# Editing a minibinder against a DUF1893 protein

The target is the DUF1893 domain-containing protein from Candidatus Bathyarchaeota archaeon.

Target sequence: MDDPQIAAYELKSRDVNLLIVKNGSVLYQSSDPGIAGFLRAIDECGPDLYSSTVADKIVGRAVAMLCLYCKIRYVYAVSMTEGAHKLLTEMNVPHISETYIQKLMNRQGTDLCPFERAIKGINDPEEAYKILKKFSTEIKMKASNPFQIEPSRLG

Starting binder: MILQVKDKNGKLWYEQDLSGIKMASQPLPDGSTVEAEYKDGKYIVKAIKPDGTEAKDPIIILSEN

All structures and binding effects here are computed predictions, not measurements.

## Candidate 1: G20K and M23H

The model says G20K with M23H greatly weakens the interface. In the starting binder, Gly20 grazes the target's Glu98, while Met23 rests against the target's His85 and Tyr100. The variant has no reliable placement. Histidine may fit between those rings less well than flexible methionine, or the loop may need its glycine.

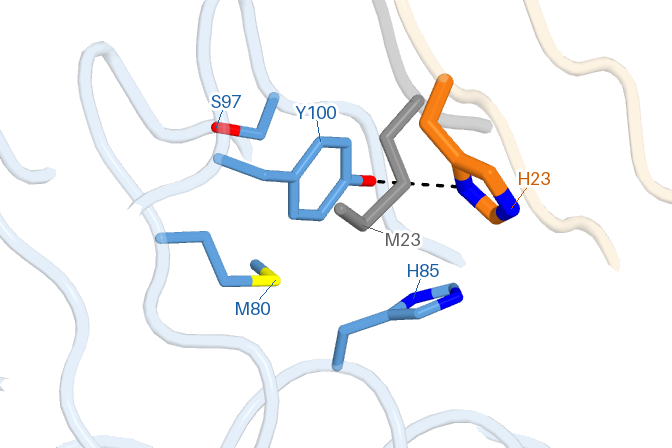
M23H near target Met80, His85, Ser97 and Tyr100, with the old side chain gray, the new one orange and target residues blue. Only one of the repeated predictions is pictured each time, with dashes for its possible hydrogen bonds; only those that persist from model to model count as bonds in the text.

## Candidate 2: Y38L

The Y38L variant is predicted to engage the target about as strongly as the running best, still the starting design. Neither side chain makes a lasting target contact from the binder's fourth strand. Elsewhere, binder Met23 gains contact with target His95 while binder Gln16 and Ile21 lose some packing. The edit is not kept.

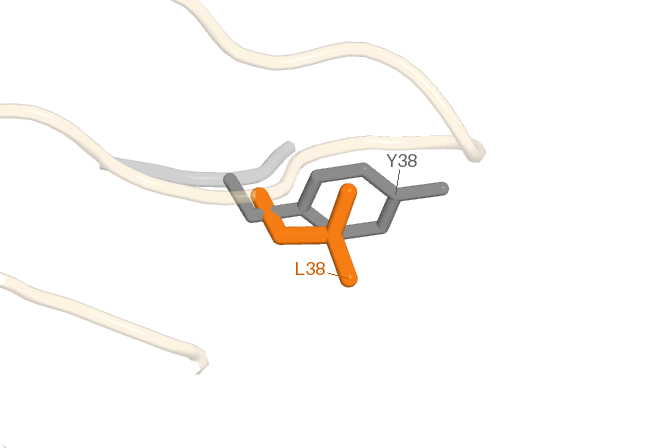
Y38L, with no target residue close enough to draw.

## Candidate 3: K39A

K39A leaves the binder's predicted hold about as it was. Neither lysine nor alanine consistently reaches the target from this fourth-strand position, so the charge appears dispensable. Lys39 stays.

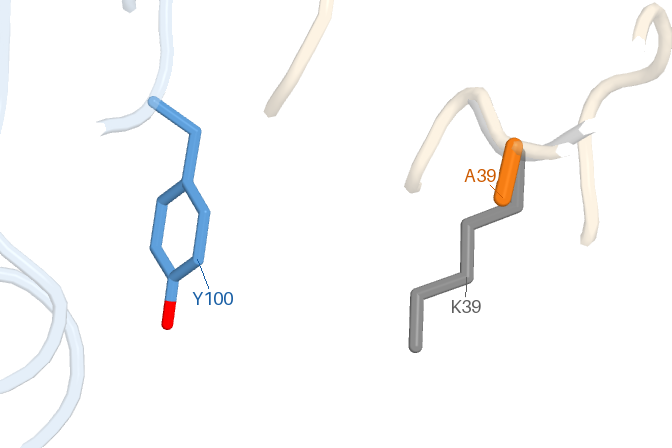
K39A, shown with target Tyr100.

## Candidate 4: G20M and Q26Y

In the model, G20M with Q26Y weakens the interface. Binder Met20 only skims target Glu98, as glycine does. On the binder's third strand, Gln26 brushes target Tyr74 and Pro94, and tyrosine settles against Pro94. Binder Met23 also reaches target Met80, and binder Glu37 hydrogen-bonds to target His85. These added contacts do not explain the decline.

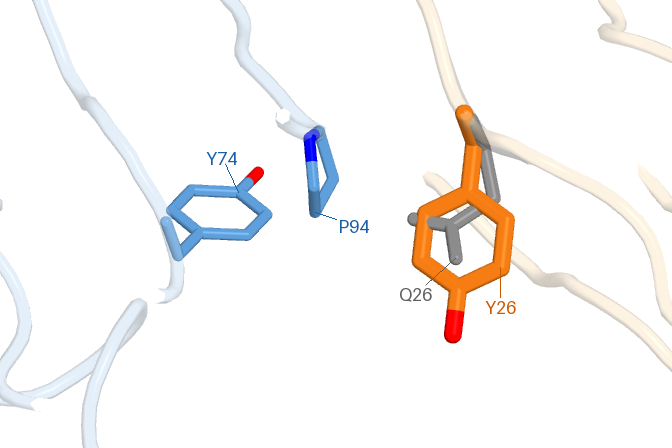
Q26Y beside target Tyr74 and Pro94.

## Candidate 5: S25H

The S25H variant is expected to bind less strongly than the running best. Binder Ser25 hydrogen-bonds to target Thr89 and lies against target His95, pairing with its backbone. With histidine, the binding position becomes uncertain. A small hydroxyl probably fits where the backbones draw together, while a ring crowds them.

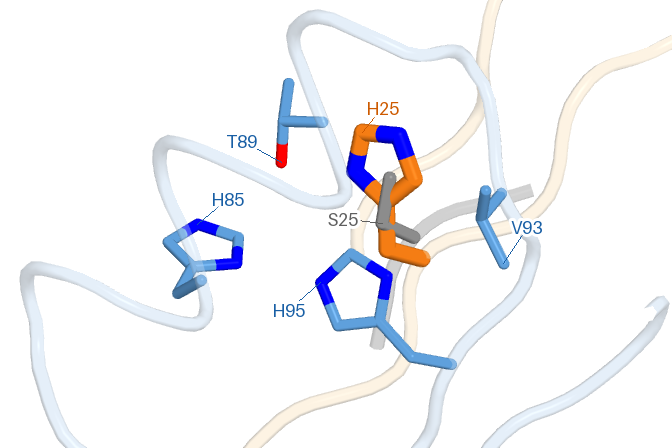
S25H among target His85, Thr89, Val93 and His95.

## Candidate 6: K22R

K22R loosens the computed hold on the target. Both residues make backbone hydrogen bonds from the third strand to target Ser97 and Glu98, but lysine lies along Glu98 whereas arginine leans onto target Thr99 and Tyr100. Binder Ile21 loses packing, and binder Ser25 loses its bond to target Thr89. Despite keeping the charge, arginine seems to disturb its neighbours.

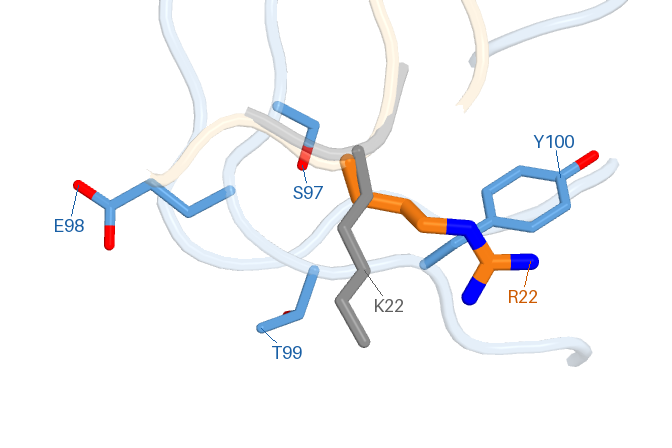
K22R beside target Ser97, Glu98, Thr99 and Tyr100.

## Candidate 7: Y14H and K22L

The model finds a much weaker interface with Y14H and K22L, and cannot place the variant with confidence. Binder Tyr14, on the second strand, only grazes target Ile96. Removing the binder's positive Lys22 from beside the target's negative Glu98 is a plausible cause, but the two edits cannot be separated.

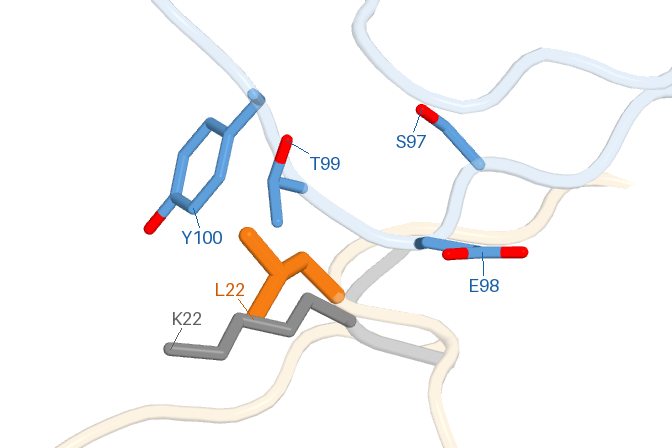
K22L laid onto the earlier design's pose, with target Ser97, Glu98, Thr99 and Tyr100.

## Candidate 8: A24H

The A24H variant is predicted to engage the target far less strongly than the running best. Binder Ala24 sits in the middle of the third strand, against target Ile96. Histidine yields no dependable pose, suggesting that a spot suited to a methyl group cannot take a larger, polar ring.

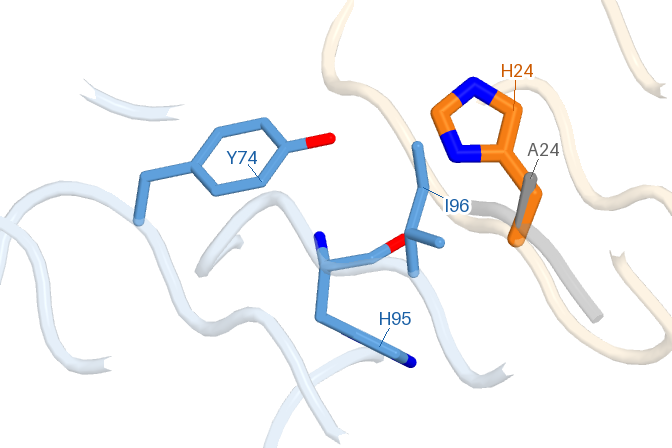
A24H near target Tyr74, His95 and Ile96.

## Candidate 9: M23Q and Q26E

M23Q with Q26E leaves the modelled hold far looser, with no settled binding position. Glutamine puts a polar amide where binder Met23 meets target His85 and Tyr100, and glutamate adds a charge near target Pro94. Either could be costly to shield from water.

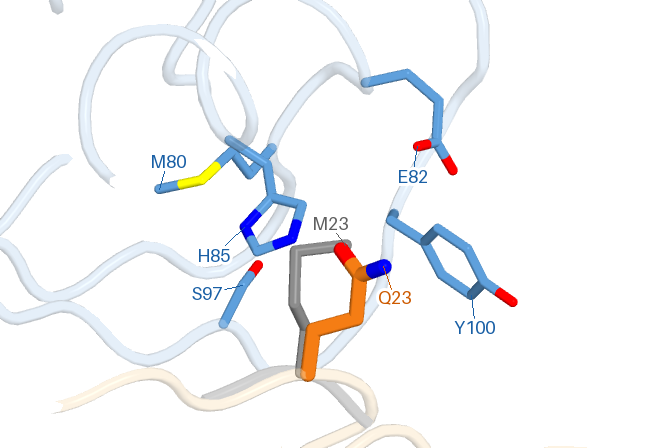
M23Q laid onto the earlier design's pose, with target Met80, Glu82, His85, Ser97 and Tyr100.

## Candidate 10: K22Y

The model says K22Y sharply weakens the interface. Binder Lys22 lies along target Glu98, whereas the tyrosine variant cannot be placed reliably. Since arginine also falls short, this position may need lysine's slender shape as well as its charge.

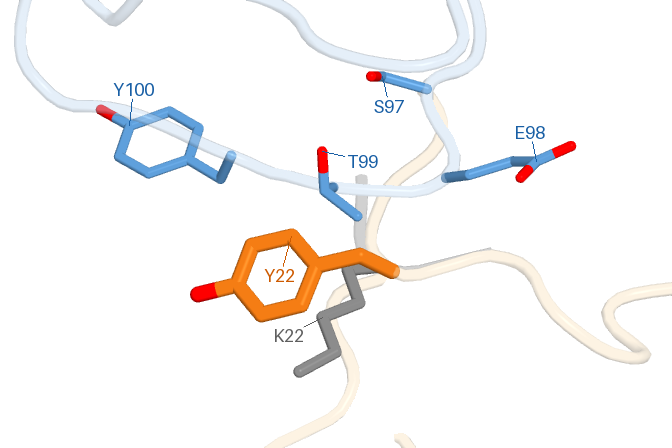
K22Y beside target Ser97, Glu98, Thr99 and Tyr100.

## Candidate 11: Q26I

The Q26I variant is computed to bind less strongly than the running best. Isoleucine turns glutamine's light touch on target Pro94 into packing. Binder Met23 gains target Met80 and His95, while binder Gln16 loses target Ile96. The contacts offer no clear cause, but as with tyrosine, closer contact with Pro94 comes without a predicted benefit.

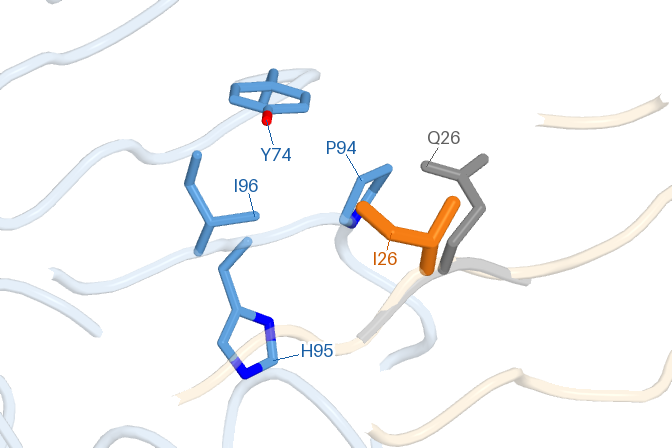
Q26I near target Tyr74, Pro94, His95 and Ile96.

## Candidate 12: M23L and P58L

M23L with P58L tightens the predicted hold, and both edits enter the running best. Binder Leu23 keeps methionine's packing against target His85 and Tyr100 and its backbone bond to target Ser97. The binder's fourth strand now joins in, with Glu35 against His85 and Glu37 against Tyr100, though binder Ala24 loses target Ile96.

Shorter, branched leucine may let that strand approach. Binder position 58 lies in a loop with no lasting target contact before or after, but an indirect contribution remains possible.

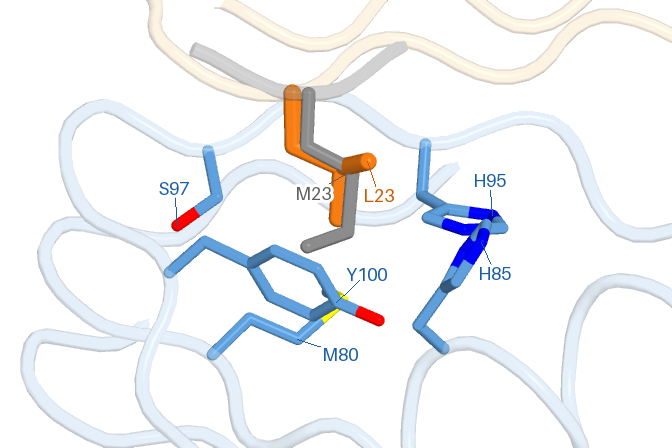
M23L among target Met80, His85, His95, Ser97 and Tyr100.

## Candidate 13: L23Y

According to the model, L23Y greatly weakens the interface relative to the new running best. Leucine's fit against target His85 and Tyr100 gives way to an uncertain pose. Tyrosine is probably too large and rigid for the space.

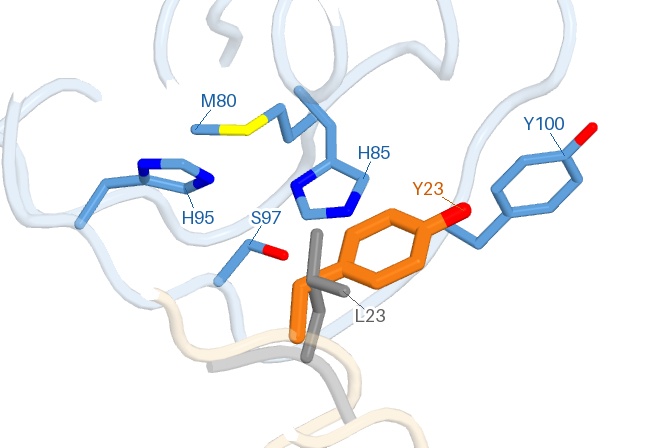
L23Y among target Met80, His85, His95, Ser97 and Tyr100.

## Candidate 14: L23R and P27L

The variant with L23R and P27L is expected to engage the target far less strongly, and has no trustworthy placement. Arginine brings a charge to the site of binder Leu23. P27L removes the rigid binder proline that rests on target Asn92 and Pro94. Either change could be responsible.

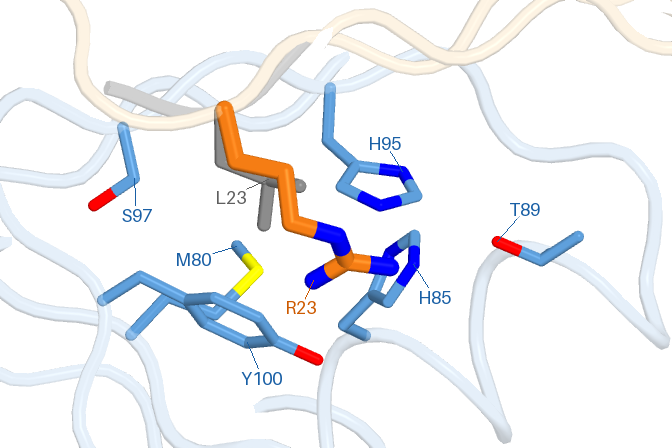
L23R laid onto the earlier design's pose, with target Met80, His85, Thr89, His95, Ser97 and Tyr100.

## Candidate 15: K49R

K49R makes the modelled hold tighter and is carried forward. Neither residue steadily touches the target from this binder loop, and the only contact change is that binder Glu35 stops packing against target His85. The contacts do not explain the gain.

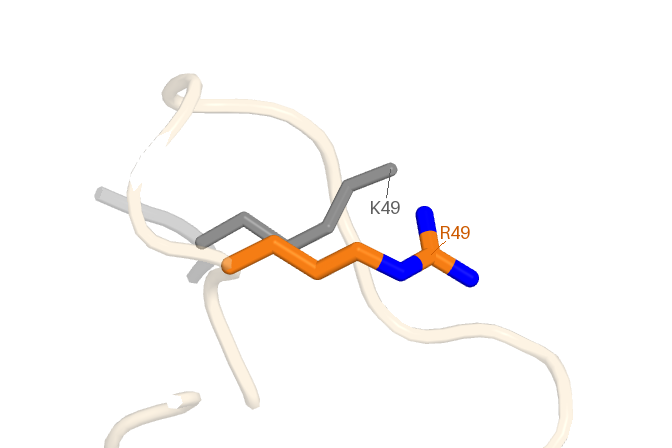
K49R, with no target residue close enough to draw.

## Candidate 16: E37R

The model says E37R greatly strengthens the interface, so it joins the running best. Arginine keeps glutamate's contact with target Tyr100 and adds a salt bridge to Glu82, on a target helix. Reversing the charge likely turns repulsion between acids into attraction.

Other contacts follow. Binder Lys22 packs against target Tyr100, the backbone of binder Tyr38 hydrogen-bonds to that same residue, and binder Glu35 returns to target His85.

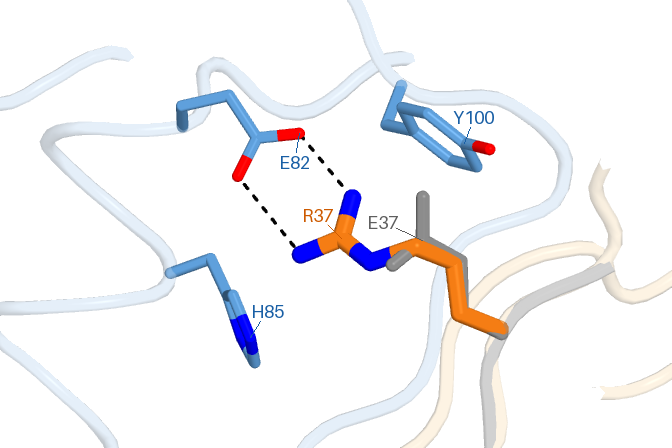
E37R with target Glu82, His85 and Tyr100.

## Candidate 17: L23M

The L23M variant is predicted to bind less strongly than the running best, so leucine stays. Methionine makes the same contacts with target His85, Tyr100 and Ser97, but binder Glu35 loses its packing on His85. This reversal isolates position 23 and supports a benefit from leucine itself, at least in this background.

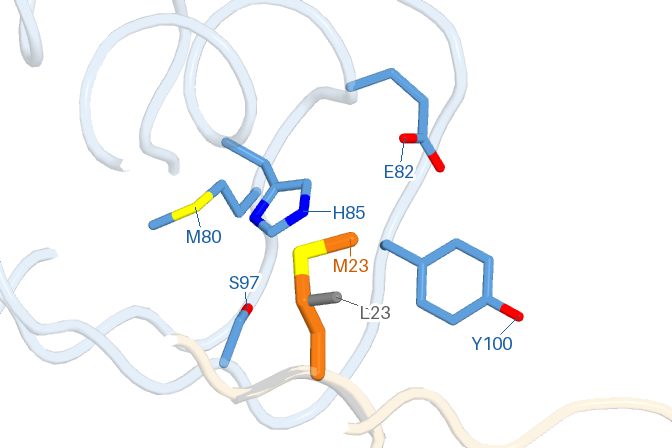
L23M among target Met80, Glu82, His85, Ser97 and Tyr100.

## The design with M23L, E37R, K49R and P58L

Candidate 16 is the overall best. Its interface is confidently modelled, and its predicted binding is far better than that of the starting design.

Final binder: MILQVKDKNGKLWYEQDLSGIKLASQPLPDGSTVEARYKDGKYIVKAIRPDGTEAKDLIIILSEN

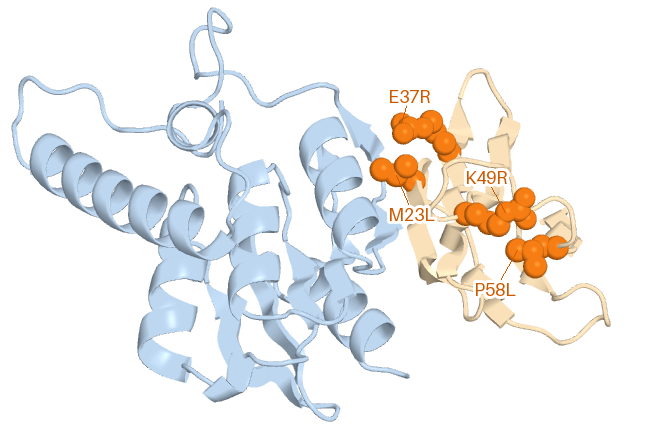
The final complex, with the target pale blue, the binder pale orange and the side chains that differ from the start as orange spheres.

## What this target wants

The predictions favor a binder strand that pairs its backbone with target His95, Ser97 and Glu98. Along that strand, they prefer lysine at 22 beside target Glu98, compact hydrophobic leucine at 23 against target His85 and Tyr100, small alanine at 24, and serine at 25 to hydrogen-bond with target Thr89. Binder Ile21 and Pro27 provide packing at either end, though neither is tested alone.

On the binder's fourth strand, the predictions strongly favor arginine at 37, facing target Glu82. It is supported by binder Glu35 at target His85 and by the backbone of binder Tyr38 at target Tyr100.

They disfavor rings at binder positions 22 through 25, arginine at 22 and bulky hydrophobic residues at 26. Polar or charged residues at 23 also look risky, although that evidence comes from paired edits.